# Mutating a nanobody against an MmcQ/YjbR family protein

Target, an Actinomycetes DNA-binding protein of the MmcQ/YjbR family: MAVTYAQVREWVLALPGTREVMVEQWGHPTLRVGDKMIAGGAPDSPTMSVKATREEQAELIAGAPQTYAVADYVGRYGWVRVDLASADPEELHQVVVEAWRRTAPKRLVKEYESGQH

Starting nanobody: EVQLVESGGGLVQPGGSLTLSCAASGFTFSIAPMAWYRQAPGKKRELVAGILDDGTTAYADSVKGRFTISRDNAKNSVYLQMNSLRAEDTAVYYCAANEKLDIDYMWQFDYWGQGTLVTVSS

In silico complex, binder last:
């Protein structure tokens, strides 16, 4: 099944401390935990950018180069550009959760992890 | 002390061109994101164009194809070439910078010049 912006938004907003924030100058939303970005993209765009590490970026691109690429502007910091139509939903969902886990305050991560089981 | 000094503003006829310059000092220019903003009377300040340390550029839709941002790291300067000027381009133009890229606050700047006035008279 193809992934959409709405699906990614839903995954992010299900995680503690998250919110969607519009950046007026560029006209697209950002998905954040607190003030820190973890994903962004235009709702009608075929792509989104998602926070990752340089190691994860390299692994994702190597495994699915039709889906993942170095993100514009911030790719040198490990962000990936994702082609939503070709993305595997389970893999991308985990990329999003990992972006949140690396970025969120440790208290929220501990609360989330204790509730997973 | 960070300083940004704009120059090149002036009065120009519609359809004309101007080049704005911003001389920067007090920080490592080569790693700094830079931008031009403008503020017309009675309006909010808006981003016109931005340029990252690696030369990647971004433009407001209203100026695409007419304006070009560039940087010269050897001169610690950023430029805005403005072509095909229109009355709605009349504004005070500001140079903006951060000392380094912060992706959580992209296009939100701590340092600002005093501005240079561009007037496009009909």
């Amino acid at each position: 099944m193809a992934v959409t912006y709405a699906q990614v938004r839903e995954w992010v907003l299900a995680l503690p401390g998250t919110r969607e924030v519009m950046v007026e100058q560029w006209g697209h939303p950002t998905l954040r935990v607190g003030d820190k970005m973890i994903a962004g993209g235009a709702p009608d765009s075929p792509t989104m950018s998602v926070k990752a590490t340089r190691e994860e970026q390299a692994e994702l691109i190597a495994g699915a180069p039709q889906t993942y690429a170095v993100a514009d502007y911030v790719g040198r910091y490990g962000w990936v550009r994702v082609d939503l139509a070709s993305a595997d939903p389970e893999e991308l969902h985990q990329v999003v959760v990992e972006a949140w886990r690396r970025t969120a305050p440790k208290r929220l991560v501990k609360e989330y992890e204790s509730g997973q089981h | 002390e960070v300083q940004l000094v704009e120059s090149g503003g002036g009065l120009v006829q519609p359809g004309g061109s101007l080049t704005l310059s911003c001389a920067a000092s007090g920080f490592t220019f080569s790693i700094a994101p830079m931008a031009w903003y403008r503020q017309a009377p009675g309006k909010k300040r808006e981003l016109v164009a931005g340029i990252l340390d690696d030369g990647t550029t971004a433009y407001a839709d209203s100026v695409k194809g007419r304006f070009t941002i560039s940087r010269d790291n050897a001169k610690n300067s950023v430029y805005l070439q403005m072509n095909s000027l229109r009355a709605e381009d009349t504004a005070v133009y500001y140079c903006a910078a951060n000392e380094k890229l912060d992706i959580d606050y992209m296009w939100q700047f701590d340092y600002w010049g005093q501005g240079t006035l561009v007037t496009v008279s009909s």

The target site comprised strand residues V23, R32, K36, M37 and W79 and loop residues Q25, W26, D35, Y73, V74, R76 and Y77. All structures and binding effects here are model predictions, and experiments might disagree.

Each candidate was built from the current lead and compared with it. The first lead was the starting nanobody, which could not be placed reliably on the target. Residues below are the nanobody's unless marked as the target's.

## D53->W

The first candidate replaced an aspartate in CDR2, whose contacts were unknown, with tryptophan. Predicted affinity decreased. The binding geometry remained uncertain, so no contact explained the result.

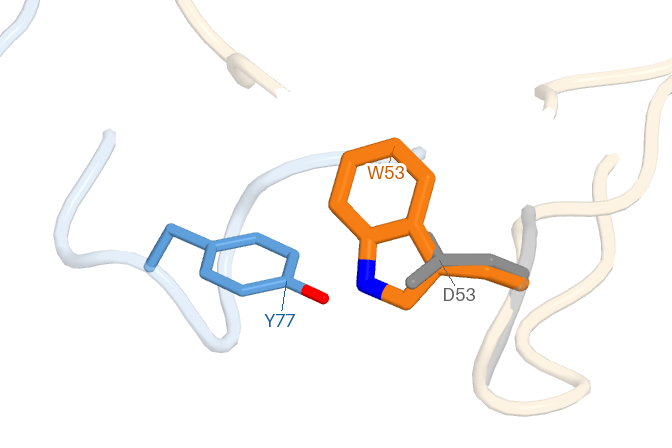
D53->W near target Y77, with the old binder overlaid on the new pose, the old side chain gray, the new one orange and the target blue. The close-ups each come from a single predicted structure, whose polar contacts are dashed; some don't hold up in repeat predictions, and the text doesn't count them.

## D104->I

In CDR3, D104, also without assigned partners, became a hydrophobic isoleucine. This candidate was predicted to bind worse. The carboxylate may have been useful, but there was no dependable structure to show how.

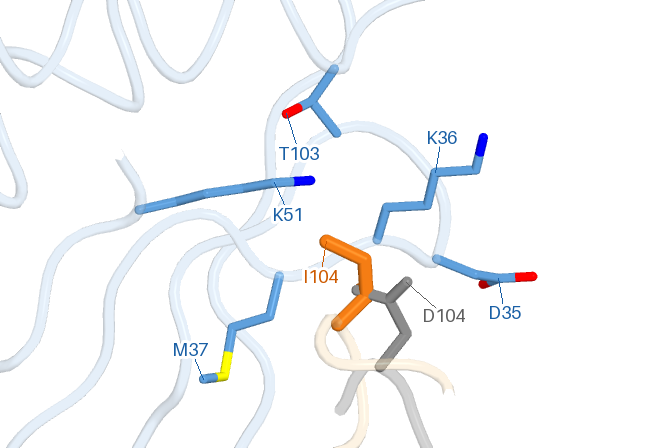
D104->I beside target D35, K36, M37 and K51.

## L101->E

Glutamate put a negative charge in place of L101, a CDR3 residue with unresolved surroundings. The mutation was predicted to be harmful. Placement stayed uncertain, though the result suggested that this position favored a nonpolar side chain.

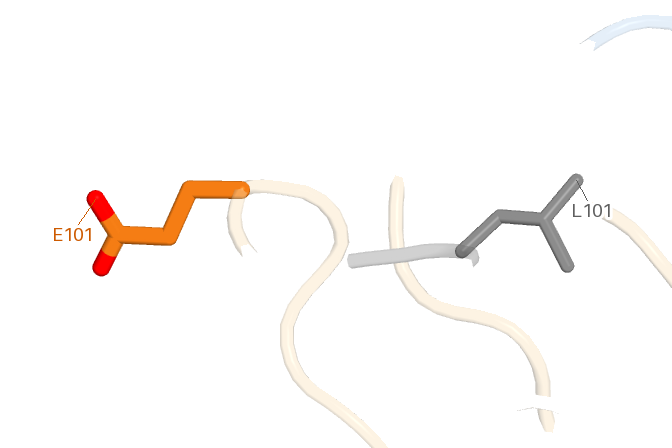
L101->E, with the old binder overlaid on the new pose and no target residue close enough to draw.

## L101->I + D104->E

Two conservative mutations moved the branch point of L101 and lengthened D104, neither of which had known contacts. Together they were predicted to weaken binding. Without a trustworthy pose, the cause could not be traced.

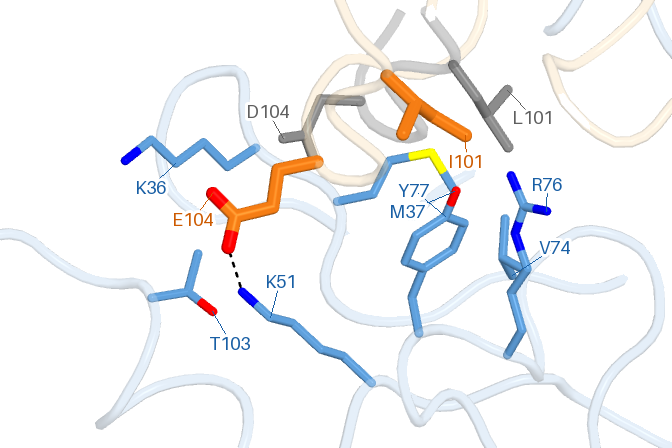
L101->I + D104->E among target K36, M37, V74 and Y77.

## L101->F

L101, its contacts still undefined, next became phenylalanine. Predicted affinity increased, and this candidate became the current lead. The nanobody now adopted a well-defined pose, with F101 against target Y77. A broad aromatic ring probably covered that tyrosine better than an aliphatic or charged side chain could.

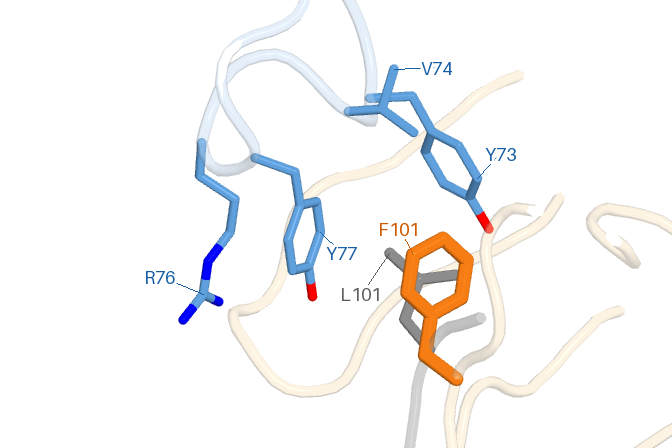
L101->F with target Y73, V74, R76 and Y77.

## D53->R + D54->N

This pair removed two negative charges from CDR2 and added a positive one. D53 had only grazed target R76 and Y77, while D54 had rested on target R76 and formed a salt bridge with it. The mutations were predicted to destabilize the complex. The pose became uncertain. Repulsion between R53 and target R76 was plausible, although this candidate could not separate the two mutations.

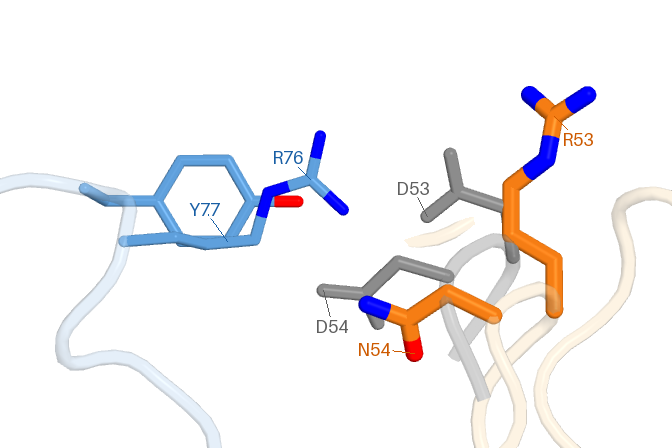
D53->R + D54->N near target R76 and Y77.

## T57->F + D104->V

Two polar residues became hydrophobic. T57 in CDR2 had lightly brushed target Y73. D104 had lain against target K36 in a salt bridge, and had made hydrogen bonds to the backbone of target M37 and, through its own backbone, to target R32. Predicted affinity decreased sharply, and no reliable pose remained. Losing the carboxylate probably contributed, given the result of D104->I, but the bulk of F57 could also have mattered.

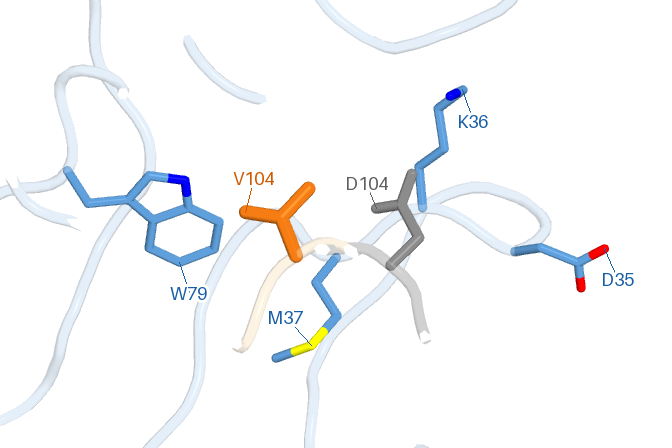
D104->V with target D35, K36, M37 and W79.

## W107->F

W107 in CDR3, which had packed against target W26 and Y73, was reduced to phenylalanine. The candidate was predicted to bind far better and became the current lead. F107 kept both partners, so the contacts alone did not explain the gain. The smaller ring may have fitted more comfortably against the two target aromatics.

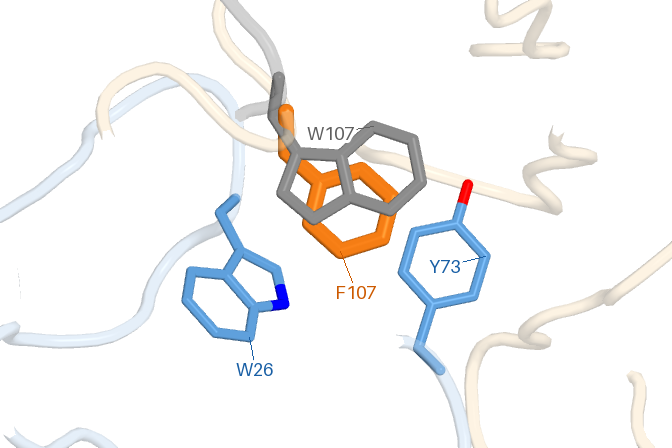
W107->F beside target W26 and Y73.

## Y105->F + F107->M

Y105 in CDR3, marginally in contact with target D35, lost its hydroxyl, while F107 traded the ring that met target W26 and Y73 for a flexible thioether. The pair was predicted to weaken binding greatly. The nanobody could no longer be positioned with confidence. Lost aromatic packing was one possible cause, but neither mutation was tested alone.

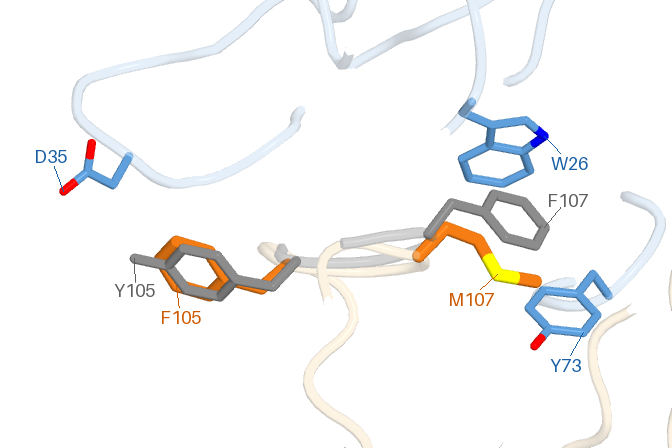
Y105->F + F107->M with target W26, D35 and Y73.

## F109->S

Serine replaced F109, a CDR3 residue whose backbone had hydrogen-bonded to target Q25. The mutation was predicted to be very harmful. That bond survived, and the G50 backbone gained one to target Y73. However, framework Y37 lost its bond to the backbone of target Q25, and M106 lost its packing against target W26. The phenyl ring may therefore have supported the loop's shape.

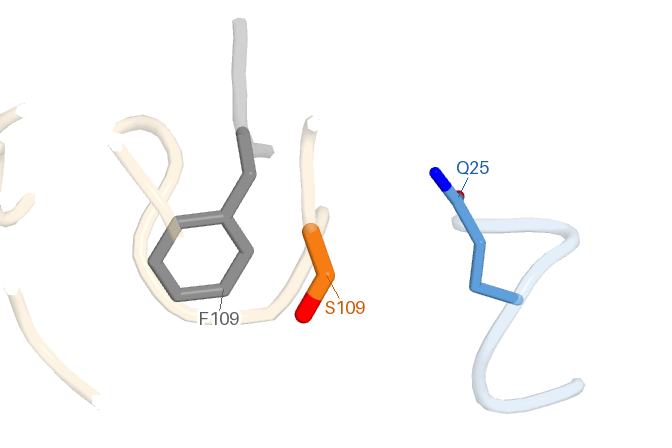
F109->S next to target Q25.

## D53->N + T56->S

In CDR2, D53 became a neutral amide and T56 lost a methyl group. In the current lead, D53 had formed a salt bridge with target R76, and T56 had leaned on target Y73. The pair was predicted to strengthen binding and was carried forward. N53 had no persistent target contact, S56 still met target Y73, and M106 gained packing against target M37. The salt bridge was apparently dispensable, and the loops may have settled better, though neither mutation could be credited alone.

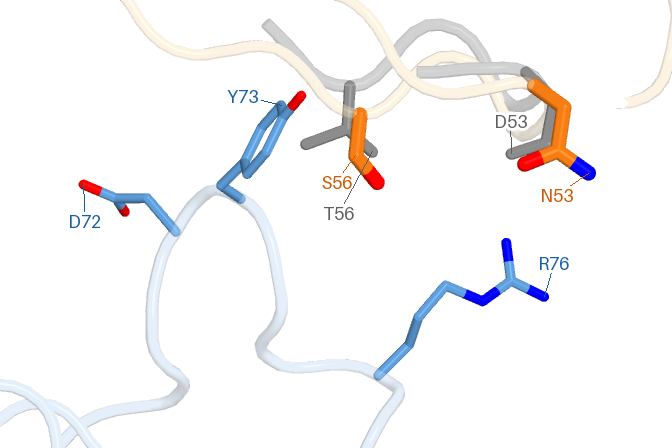
D53->N + T56->S with target D72, Y73 and R76.

## T57->S

T57, at the fringe of target Y73, was likewise trimmed to serine. Predicted affinity was essentially unchanged, and the current lead was kept. S57 skimmed target D72 and Y73, while N53 gained a hydrogen bond to target R76. The methyl group probably contributed little at this edge.

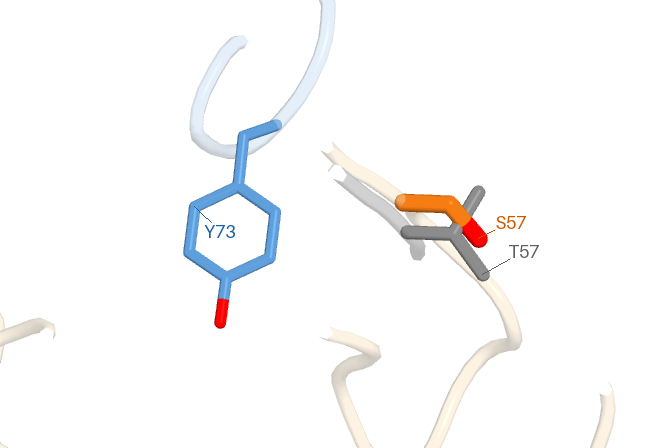
T57->S beside target Y73.

## I103->N

Asparagine replaced I103, a CDR3 residue that had nestled against target V74, Y77 and W79. This was predicted to destabilize the complex severely. N103 hydrogen-bonded to target W79, but the packing was gone. Elsewhere, L47 met target W26 and Y37 lost its bond to target Q25. D104 gained a salt bridge to target K51, lost its bond to target R32 and switched to a backbone-to-backbone bond with target M37. The new contacts apparently could not repay the loss of hydrophobic burial.

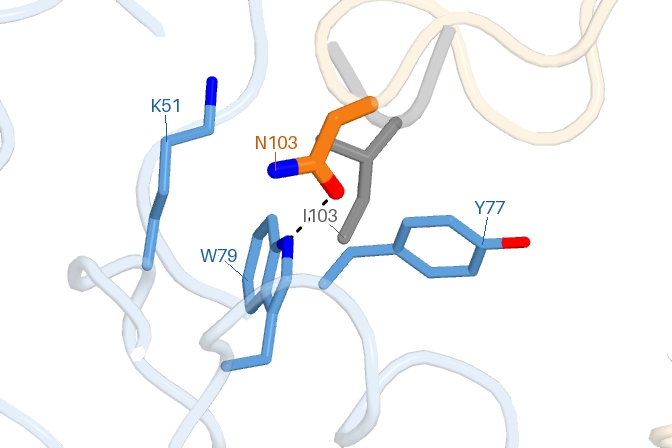
I103->N near target K51, Y77 and W79, with the old binder overlaid on the new pose.

## S56->Y + I103->D

S56, which had touched target Y73, grew into tyrosine, and I103, seated on target V74, Y77 and W79, became aspartate. The candidate was predicted to bind much worse and had no dependable pose. A charge on that nonpolar patch was probably costly, consistent with I103->N, although the share due to Y56 was unknown.

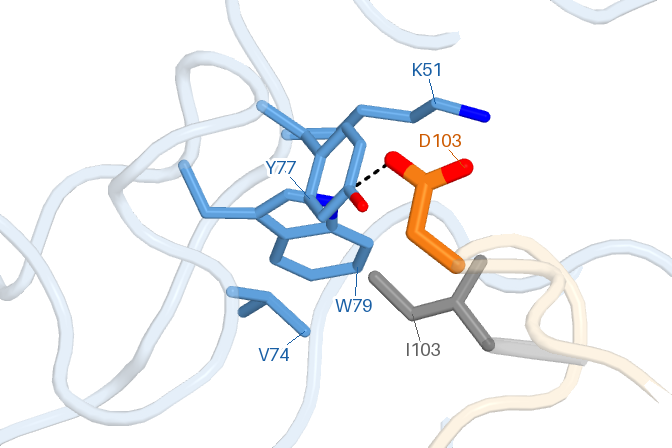
I103->D with target K51, V74, Y77 and W79.

## D54->N

This mutation neutralized D54, which had both packed and paired its charge with target R76. It was predicted to be harmless but brought no gain, so the current lead stood. N54 stayed against the arginine, with a backbone hydrogen bond instead of the salt bridge. The charge thus seemed unnecessary, which pointed toward R53 as the problem in D53->R + D54->N, albeit in a different lead.

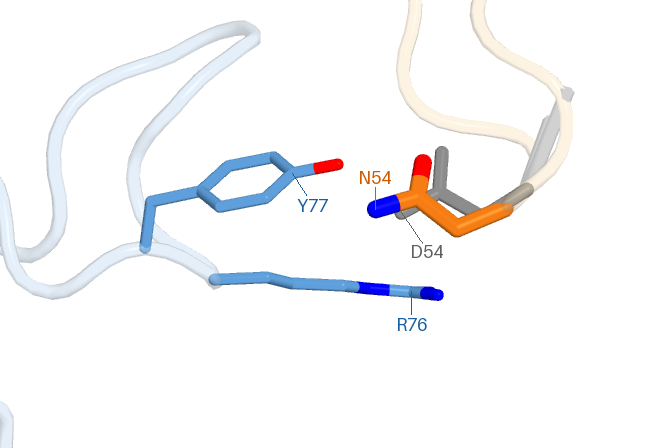
D54->N beside target R76 and Y77.

## L52->V + Q108->H

L52 in CDR2, which had lain against target Y73, was shortened to valine, and Q108 in CDR3, which had covered target V23, became histidine. Predicted affinity decreased steeply. V52 still reached target Y73, but H108 left target V23 and only brushed target Q25. F101 exchanged target V74 for target Y73, while M106 picked up target V74. This rearrangement suggested a poorer fit, which either mutation could have caused.

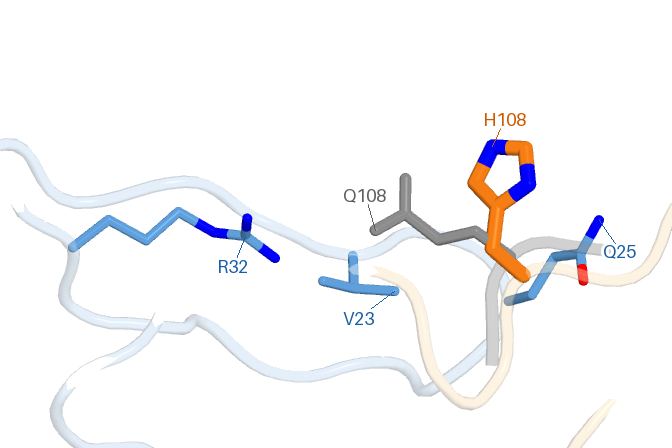
Q108->H with target V23, Q25 and R32.

## D53->N + T56->S + L101->F + W107->F

The best design was the candidate that added D53->N + T56->S to L101->F and W107->F. It had a confidently modelled interface and was predicted to bind far better than the starting nanobody.

Final sequence: EVQLVESGGGLVQPGGSLTLSCAASGFTFSIAPMAWYRQAPGKKRELVAGILNDGSTAYADSVKGRFTISRDNAKNSVYLQMNSLRAEDTAVYYCAANEKFDIDYMFQFDYWGQGTLVTVSS

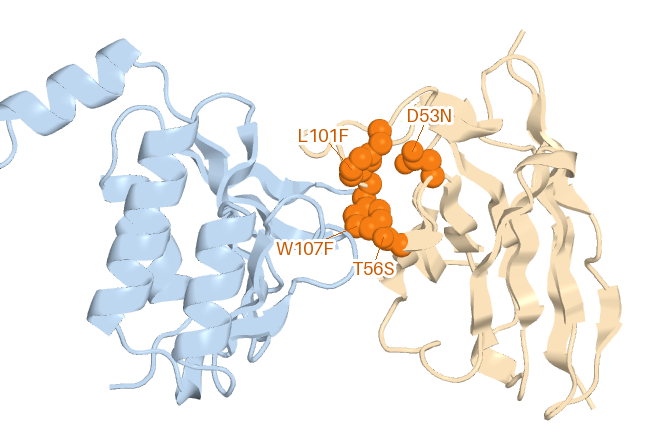
The final complex, with the target pale blue, the nanobody pale orange and side chains that differ from the start as orange spheres.

The predictions favored a largely hydrophobic CDR3 on the target's aromatic surface. Phenylalanine at 101 and isoleucine at 103 covered target V74 and Y77, with I103 also reaching target W79. M106 and F107 met target W26 and Y73, and phenylalanine suited 107 much better than tryptophan. Aspartate was favored at 104, beside target K36 and M37.

Around this core, L52, S56 and A58 contacted target Y73, Q108 met target V23, and the F109 backbone and framework Y37 and W112 engaged target Q25. Position 54 accepted aspartate or asparagine, and 57 threonine or serine.

The predictions argued against polar or charged side chains at 101 and 103, aliphatic ones at 104, a bulky one at 53 and removal of the ring at 109. Less directly, because the evidence came from paired mutations, they favored keeping L52, Y105, Q108 and an aromatic ring at 107.